Scientist: The target is an exonuclease from the TACK group, possibly a single domain of it: MLAVVIHNIYSSVKLVEAVDVYLEFPEVDILVISKAVSSAAQSGVPEAEKKAYLRGRRVLYVPNLEDVVEVLNLDRLYMIVPKRLGKSTFDPEVIRKELVDRRIGLVFTGGDMSFTSAELSLGIPTSLGFNELLPASSLMAISLFLLYPKI

The starting minibinder is: MKYSKADKKELKKKAFEKLKDDPGNLEALLLLSEIAYIDDGDDDLADTYVAILKGFGYEEEAKEVVEKAKQ

Computed backbone of the complex, before any changes:
Amino acid sequence: MLAVVIHNIYSSVKLVEAVDVYLEFPEVDILVISKAVSSAAQSGVPEAEKKAYLRGRRVLYVPNLEDVVEVLNLDRLYMIVPKRLGKSTFDPEVIRKELVDRRIGLVFTGGDMSFTSAELSLGIPTSLGFNELLPASSLMAISLFLLYPKI
Amino acid sequence: MKYSKADKKELKKKAFEKLKDDPGNLEALLLLSEIAYIDDGDDDLADTYVAILKGFGYEEEAKEVVEKAKQ
Repeated sequence: MLAVVIHNIYSSVKLVEAVDVYLEFPEVDILVISKAVSSAAQSGVPEAEKKAYLRGRRVLYVPNLEDVVEVLNLDRLYMIVPKRLGKSTFDPEVIRKELVDRRIGLVFTGGDMSFTSAELSLGIPTSLGFNELLPASSLMAISLFLLYPKI
Repeated sequence: MKYSKADKKELKKKAFEKLKDDPGNLEALLLLSEIAYIDDGDDDLADTYVAILKGFGYEEEAKEVVEKAKQ
């Protein structure tokens, strides 16, 4: 089981962009939105829920990142971070093997700040090799394309 | 009525499990918004669940939750 998580997102536009990426990958079982704030919470989350519902796809909103692990019974949480913060490198072959019999989450932050220390303790900080924090939709598209190439 | 920390955690977990497969589940959305407004005092979170309720067409239920929270 594969889940993708958009965490700490502020912009409804950026949230919908990430939802659009999720909808292109039927291999992902659920999108979770955790700790949405500002316009993302008030308009983005309802829009994401409705858009996914109309497509028969699952979107869940939870207030905190630990709720994702508990509700989905995740075995492993890969937290996508810039290169200097990564304790491992994103390895699509390893993750594909784990997905045979494990419940895996990939987490992308939508904010300007990275994960807190408490949040990082929930999983494995994992790098795609970028020096800077890229938008959540971009990191999600790259990660999912590496797992499930469209070409 | 206030819940213990452990009871709130269990109720929230059950509500999230319902919403995972039924994102418009009225009972789950009402419970989460009520807990957020009344028990946790988190109006921003409660407003988010109210916005989801409205998105699924539960306008009257959303109004009732907000009105109850003002009391």

Colleague: Every structure and outcome here is computed, inferred from a modelled interface rather than measured.

Scientist: The binder's F16 rests against the target's V62, P63 and V71. True or false: F16L binds less tightly than the starting design.

Colleague: True, predicted binding is far weaker. No reliable pose emerges, perhaps because leucine fills less of that hydrophobic patch.

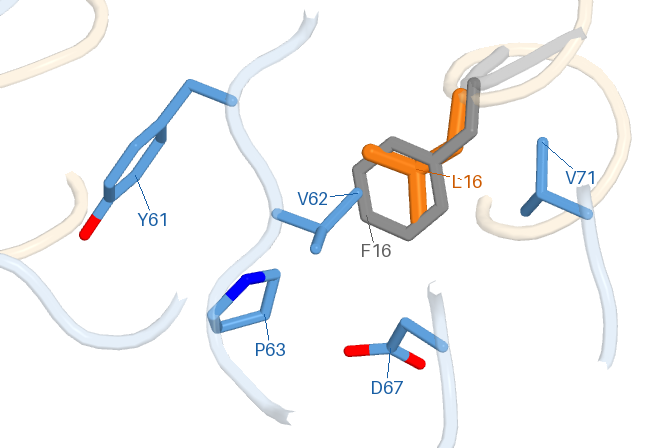
F16L overlaid on the earlier pose, with the old side chain gray, the new one orange and target residues, including V62, P63 and V71, blue. Each close-up shows one of several predicted models, with close polar atoms joined by dashes; the description keeps to bonds found in a majority of the models.

Scientist: The binder's A51 grazes the target's Q42 and P46. Should A51V be avoided?

Colleague: Yes, predicted binding drops sharply. The complex becomes uncertain, suggesting little room for a branched side chain.

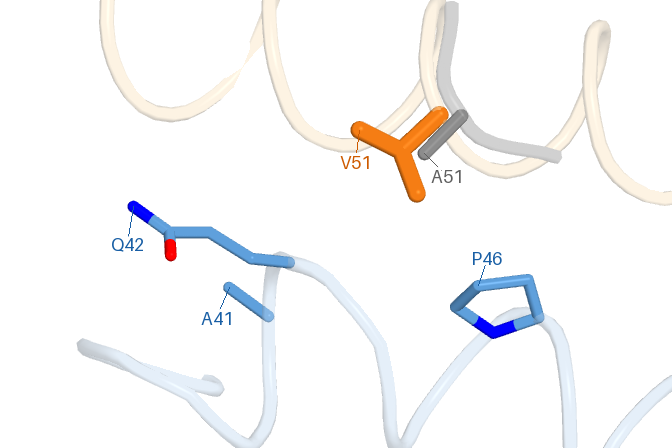
A51V beside target A41, Q42 and P46.

Scientist: The binder's L45 lies against the target's Y61 and P63. How does L45S affect the bound state?

Colleague: It is greatly stabilised in the prediction, making this the best design so far. Serine keeps the P63 contact and hydrogen-bonds to Y61, while the binder's Y49 gains a hydrogen bond to Y61's backbone. A smaller residue probably lets the helix settle closer.

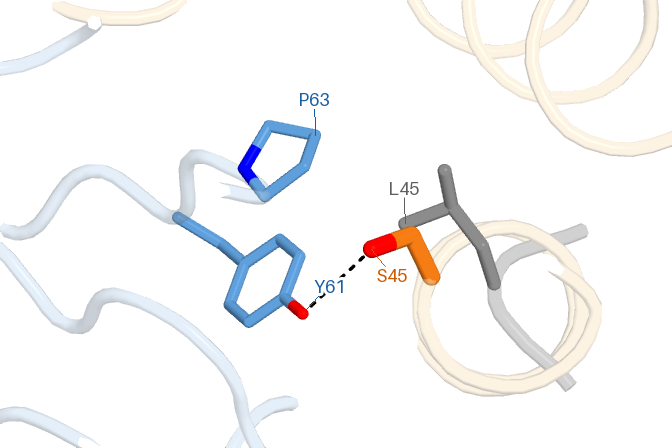
L45S with target Y61 and P63.

Scientist: The binder's G55 hydrogen-bonds through its backbone to the target's K50. Would G55R beat the best design so far?

Colleague: Probably not; it is predicted to fall far short, with no dependable pose. Placing a positive charge near K50 may be costly in this sequence.

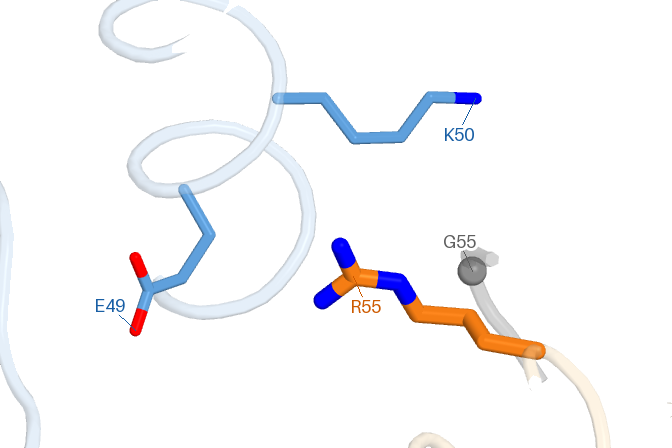
G55R overlaid on the earlier pose, near target E49 and K50.

Scientist: The binder's D47 has no lasting target contact. What happens with D47N?

Colleague: Predicted binding stays put. Asparagine makes no lasting contact either, so the charge seems unimportant here. D47 remains.

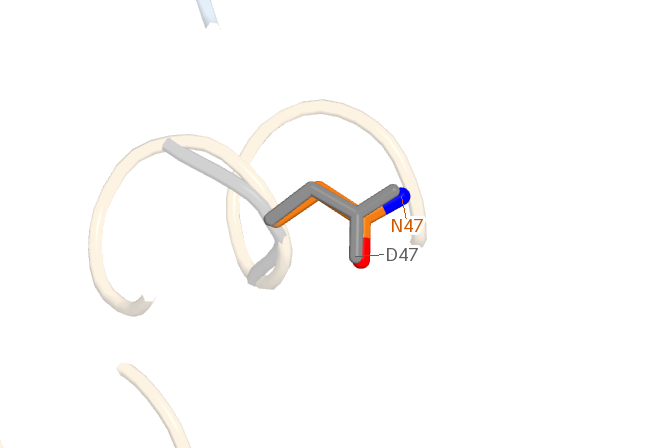
D47N, with no target residue close enough to draw.

Scientist: Now combine F16L, E27D, S33A and G55R. F16 touches the target's V62, P63, D67 and V71, G55 bonds to its K50, and E27 and S33 make no steady contact. True or false: this candidate binds less tightly.

Colleague: False; it is predicted to bind more tightly and becomes the best design so far, with all four carried forward. L16 keeps V62 and V71, R55 lies against the target's P46 and K50 despite the lysine's like charge, and D27 and A33 stay off the interface. F16L and G55R each fare badly alone, so context matters, but the contacts don't explain the reversal or single out a mutation.

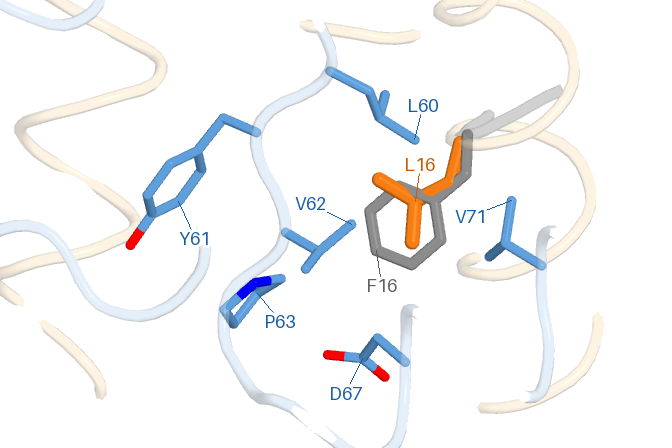
F16L amid target V62, P63, D67 and V71.

Scientist: The binder's K9 and D21 form salt bridges with the target's E70 and R58, L16 touches its V62 and V71, and Y49 bonds to its Y61. Should K9G, L16V, D21N and Y49F together be avoided?

Colleague: Yes, predicted binding plummets, leaving no credible pose. The mutations remove bridging charges and a hydroxyl and shorten a hydrophobic side chain; any of these could be responsible.

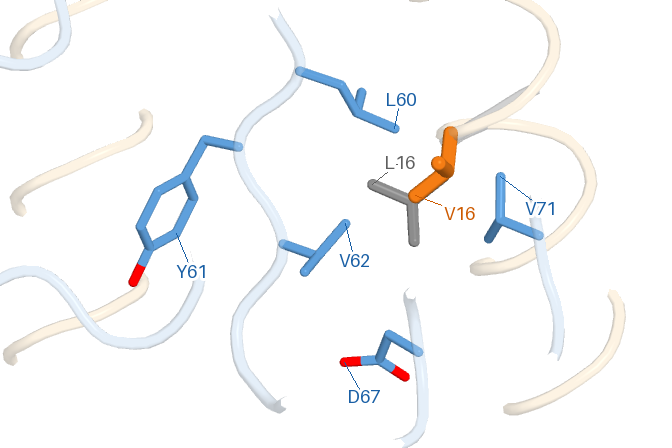
L16V overlaid on the earlier pose, near target V62 and V71.

Scientist: The binder's F56 sits against the target's E49, K50 and Y53. How would you characterise the impact of F56Y?

Colleague: The modelled complex is strongly destabilised. Tyrosine only brushes E49, and the binder's I52 loses its contact with E49. The added hydroxyl may keep the ring from lying against Y53.

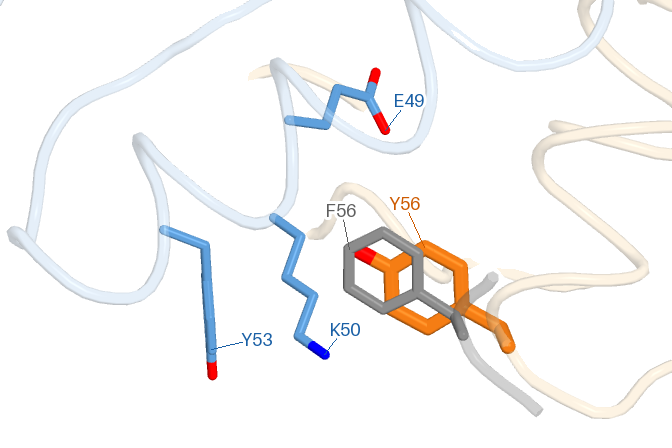
F56Y with target E49, K50 and Y53.

Scientist: The binder's K9 pairs with the target's E70. If K9S were built, would it come out ahead?

Colleague: Probably not; its predicted binding is much weaker. Serine, short and uncharged, hardly reaches E70. A new salt bridge from the binder's K12 to the target's D67 apparently cannot compensate.

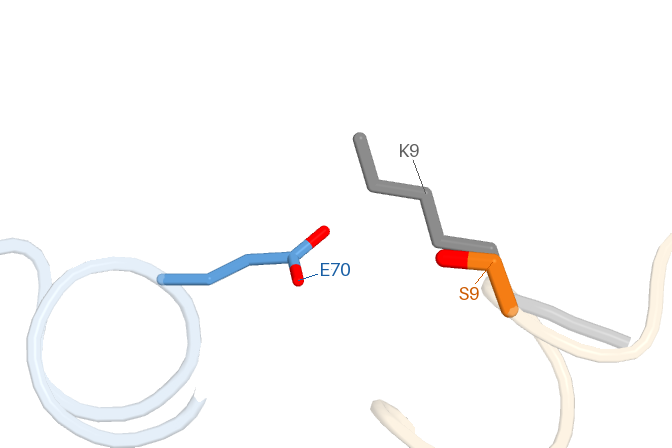
K9S facing target E70.

Scientist: Consider L16F, L19V, K20A and R55A. On the target, L16 touches V62 and V71, L19 grazes L60, K20 meets I30, and R55 meets P46 and K50. What happens to binding?

Colleague: It decreases in the prediction. F16 regains P63 and D67, V19 skims V59 and L60, and the backbones of A20 and A55 bond to R58 and K50 respectively. A20 loses I30, but the contacts don't clearly explain the decline.

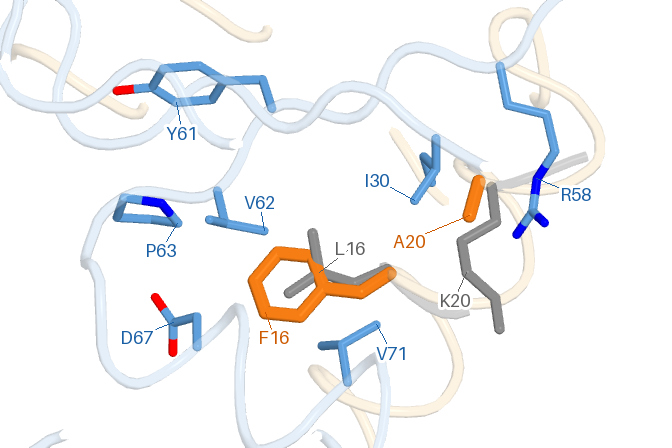
L16F and K20A near target I30, R58, V62 and V71.

Scientist: The binder's D42, in a loop, just reaches the target's P63. True or false: D42L binds less tightly.

Colleague: True, far less tightly by prediction. Leucine finds no steady partner, the pose shifts, and the binder's A51 loses the target's P46. Aspartate may help shape the loop leading into the main binding helix.

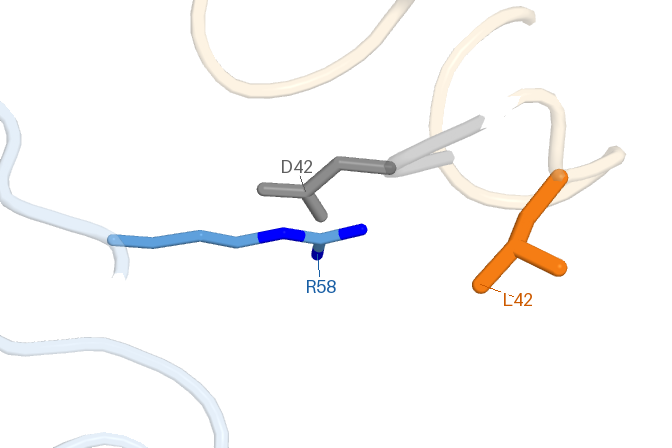
D42L near target R58, with the old binder overlaid on the new pose.

Scientist: The binder's K20 leans on the target's I30. Should K20E be avoided?

Colleague: Yes, predicted binding drops steeply and the pose becomes unreliable. Glutamate may cover I30 less well than lysine's long carbon chain, though that is a guess.

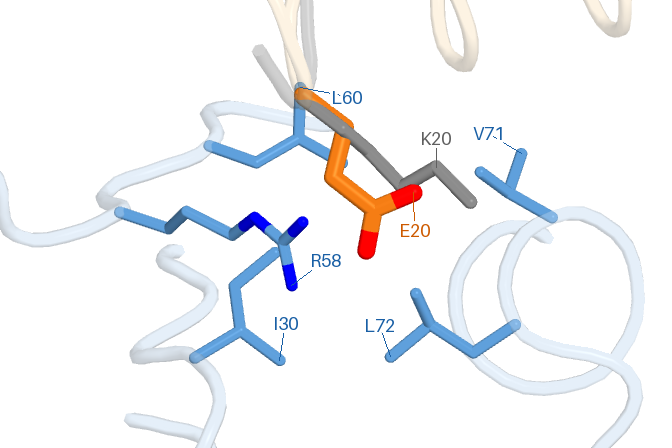
K20E overlaid on the earlier pose, near target I30 and R58.

Scientist: The binder's T48 contacts the target's V45 and Y61. What does T48A do to the bound state?

Colleague: It is predicted to stabilise it, so this becomes the best design so far. Alanine keeps those contacts and adds A41. The binder's D44 now hydrogen-bonds to the target's S38 backbone, and D47 to its Q42, although K20 leaves I30. A lone methyl probably seats the helix more snugly.

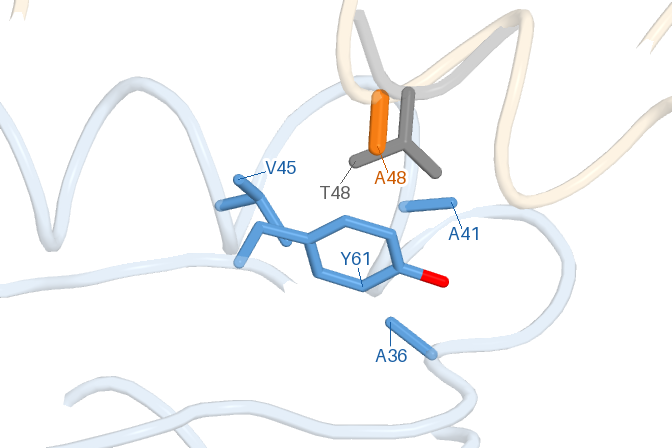
T48A against target A41, V45 and Y61.

Scientist: Take A36G, S45D, V50L and F56Y. A36 and V50 have no steady target contact, S45 meets the target's Y61 and P63, and F56 its E49 and Y53. Would this candidate beat the best design so far?

Colleague: Probably not; it falls well short in the prediction. D45 keeps serine's contacts, and G36 and L50 make none. Y56 hydrogen-bonds to E49 but loses Y53, as does the binder's P23. That echoes F56Y alone, though glycine could also loosen its helix.

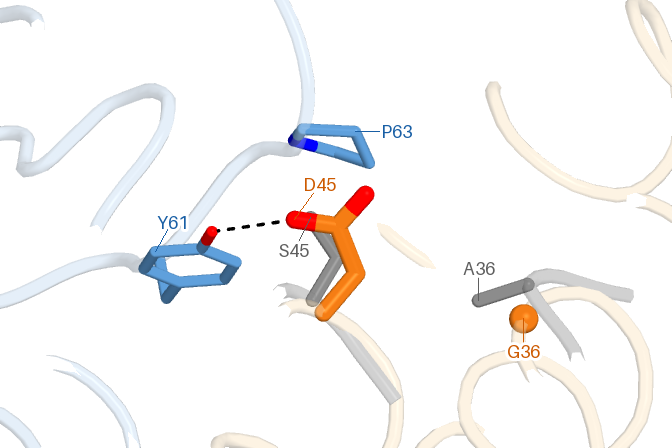
S45D and A36G, with target Y61 and P63.

Scientist: The binder's A51 now rests on the target's P46. Suppose A51I is introduced: what happens?

Colleague: Predicted binding decreases sharply. Isoleucine touches both Q42 and P46, but the binder's D47 stops packing against Q42 and I52 leaves the target's V45. As with valine, extra bulk probably props the helix away.

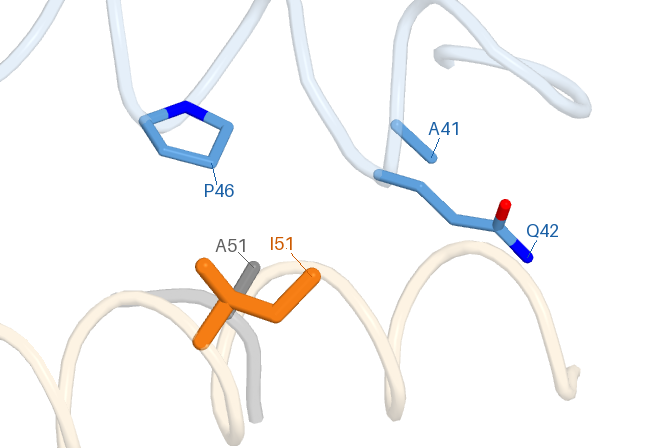
A51I beside target Q42 and P46.

Scientist: The binder's Y49 touches the target's Y61 and P63 and bonds to Y61's backbone. True or false: Y49L binds less tightly.

Colleague: True, predicted binding is weaker. Leucine still touches Y61 but loses P63 and the hydrogen bond, suggesting that tyrosine's reach and hydroxyl are useful.

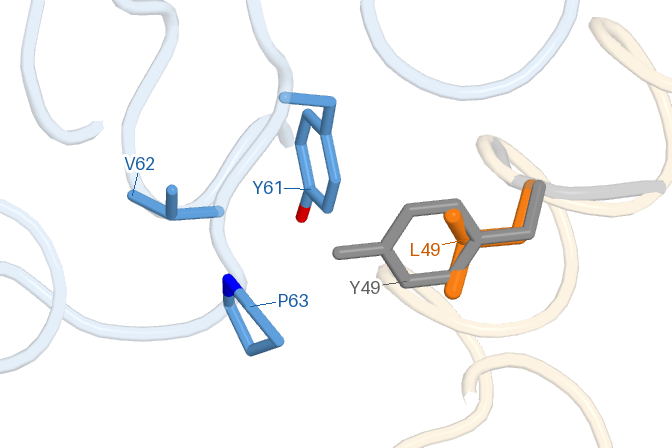
Y49L with target Y61, V62 and P63.

Scientist: On the target, K9 pairs with E70, D42 grazes P63, A48 meets A41, V45 and Y61, and R55 now forms a salt bridge with E49. Should the combination K9L, D42K, A48M and R55H be avoided?

Colleague: Yes, predicted binding falls heavily, with no trustworthy pose. Lost salt bridges, a reversed loop charge and crowding by methionine are all plausible causes.

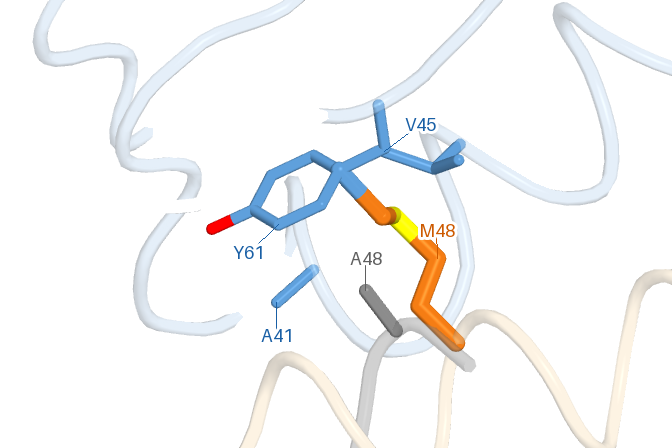
A48M beside target A41, V45 and Y61.

Scientist: What is the impact of D44A, A48G, R55N and F56A? On the target, D44 meets V37 and S38, A48 meets A41, V45 and Y61, R55 meets E49 and K50, and F56 meets E49 and Y53.

Colleague: The modelled complex is greatly destabilised. A44 loses the S38 hydrogen bond, G48 scarcely touches its neighbours, N55 trades the salt bridge for contact with P46, and A56 has no steady partner. Together they probably strip too much from the helix face.

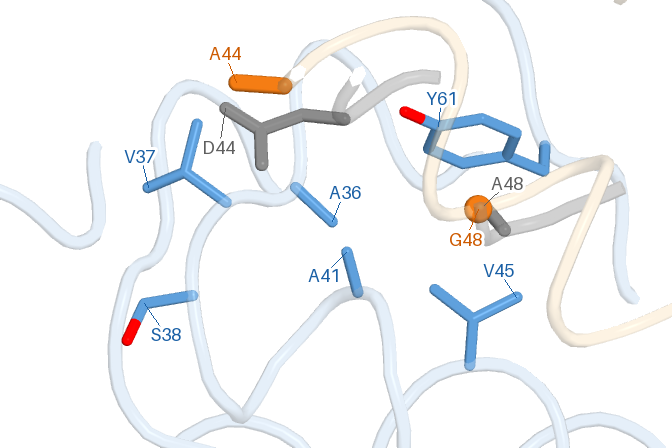
D44A and A48G near target V37, S38, V45 and Y61.

Scientist: Which design is best overall?

Colleague: The one carrying F16L, E27D, S33A, L45S, T48A and G55R, with a confidently modelled interface and far better predicted binding than the start: MKYSKADKKELKKKALEKLKDDPGNLDALLLLAEIAYIDDGDDDSADAYVAILKRFGYEEEAKEVVEKAKQ

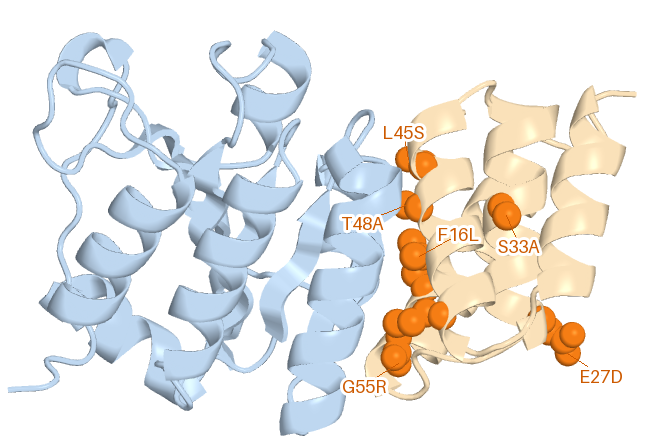
The final complex, with the target pale blue, the binder pale orange and side chains changed from the start as orange spheres.

Scientist: What does this target want from a binder?

Colleague: The predictions favor small residues where the binder's third helix crosses the target's A41, V45, P46 and Y61: serine at 45 and alanine at 48 and 51. Around them, Y49 bonds to the target's Y61 backbone, D44 to its S38 backbone, I52 covers its V45 and F56 its Y53. A hydrophobic residue at 16 covers the target's V62 and V71, and K9, D21 and R55 pair with its E70, R58 and E49. L16 and R55, however, are supported only in combination with D27 and A33.

The predictions argue against branched bulk at 51, tyrosine at 56, leucine at 42 or 49, glutamate at 20, and giving up the lysine at 9.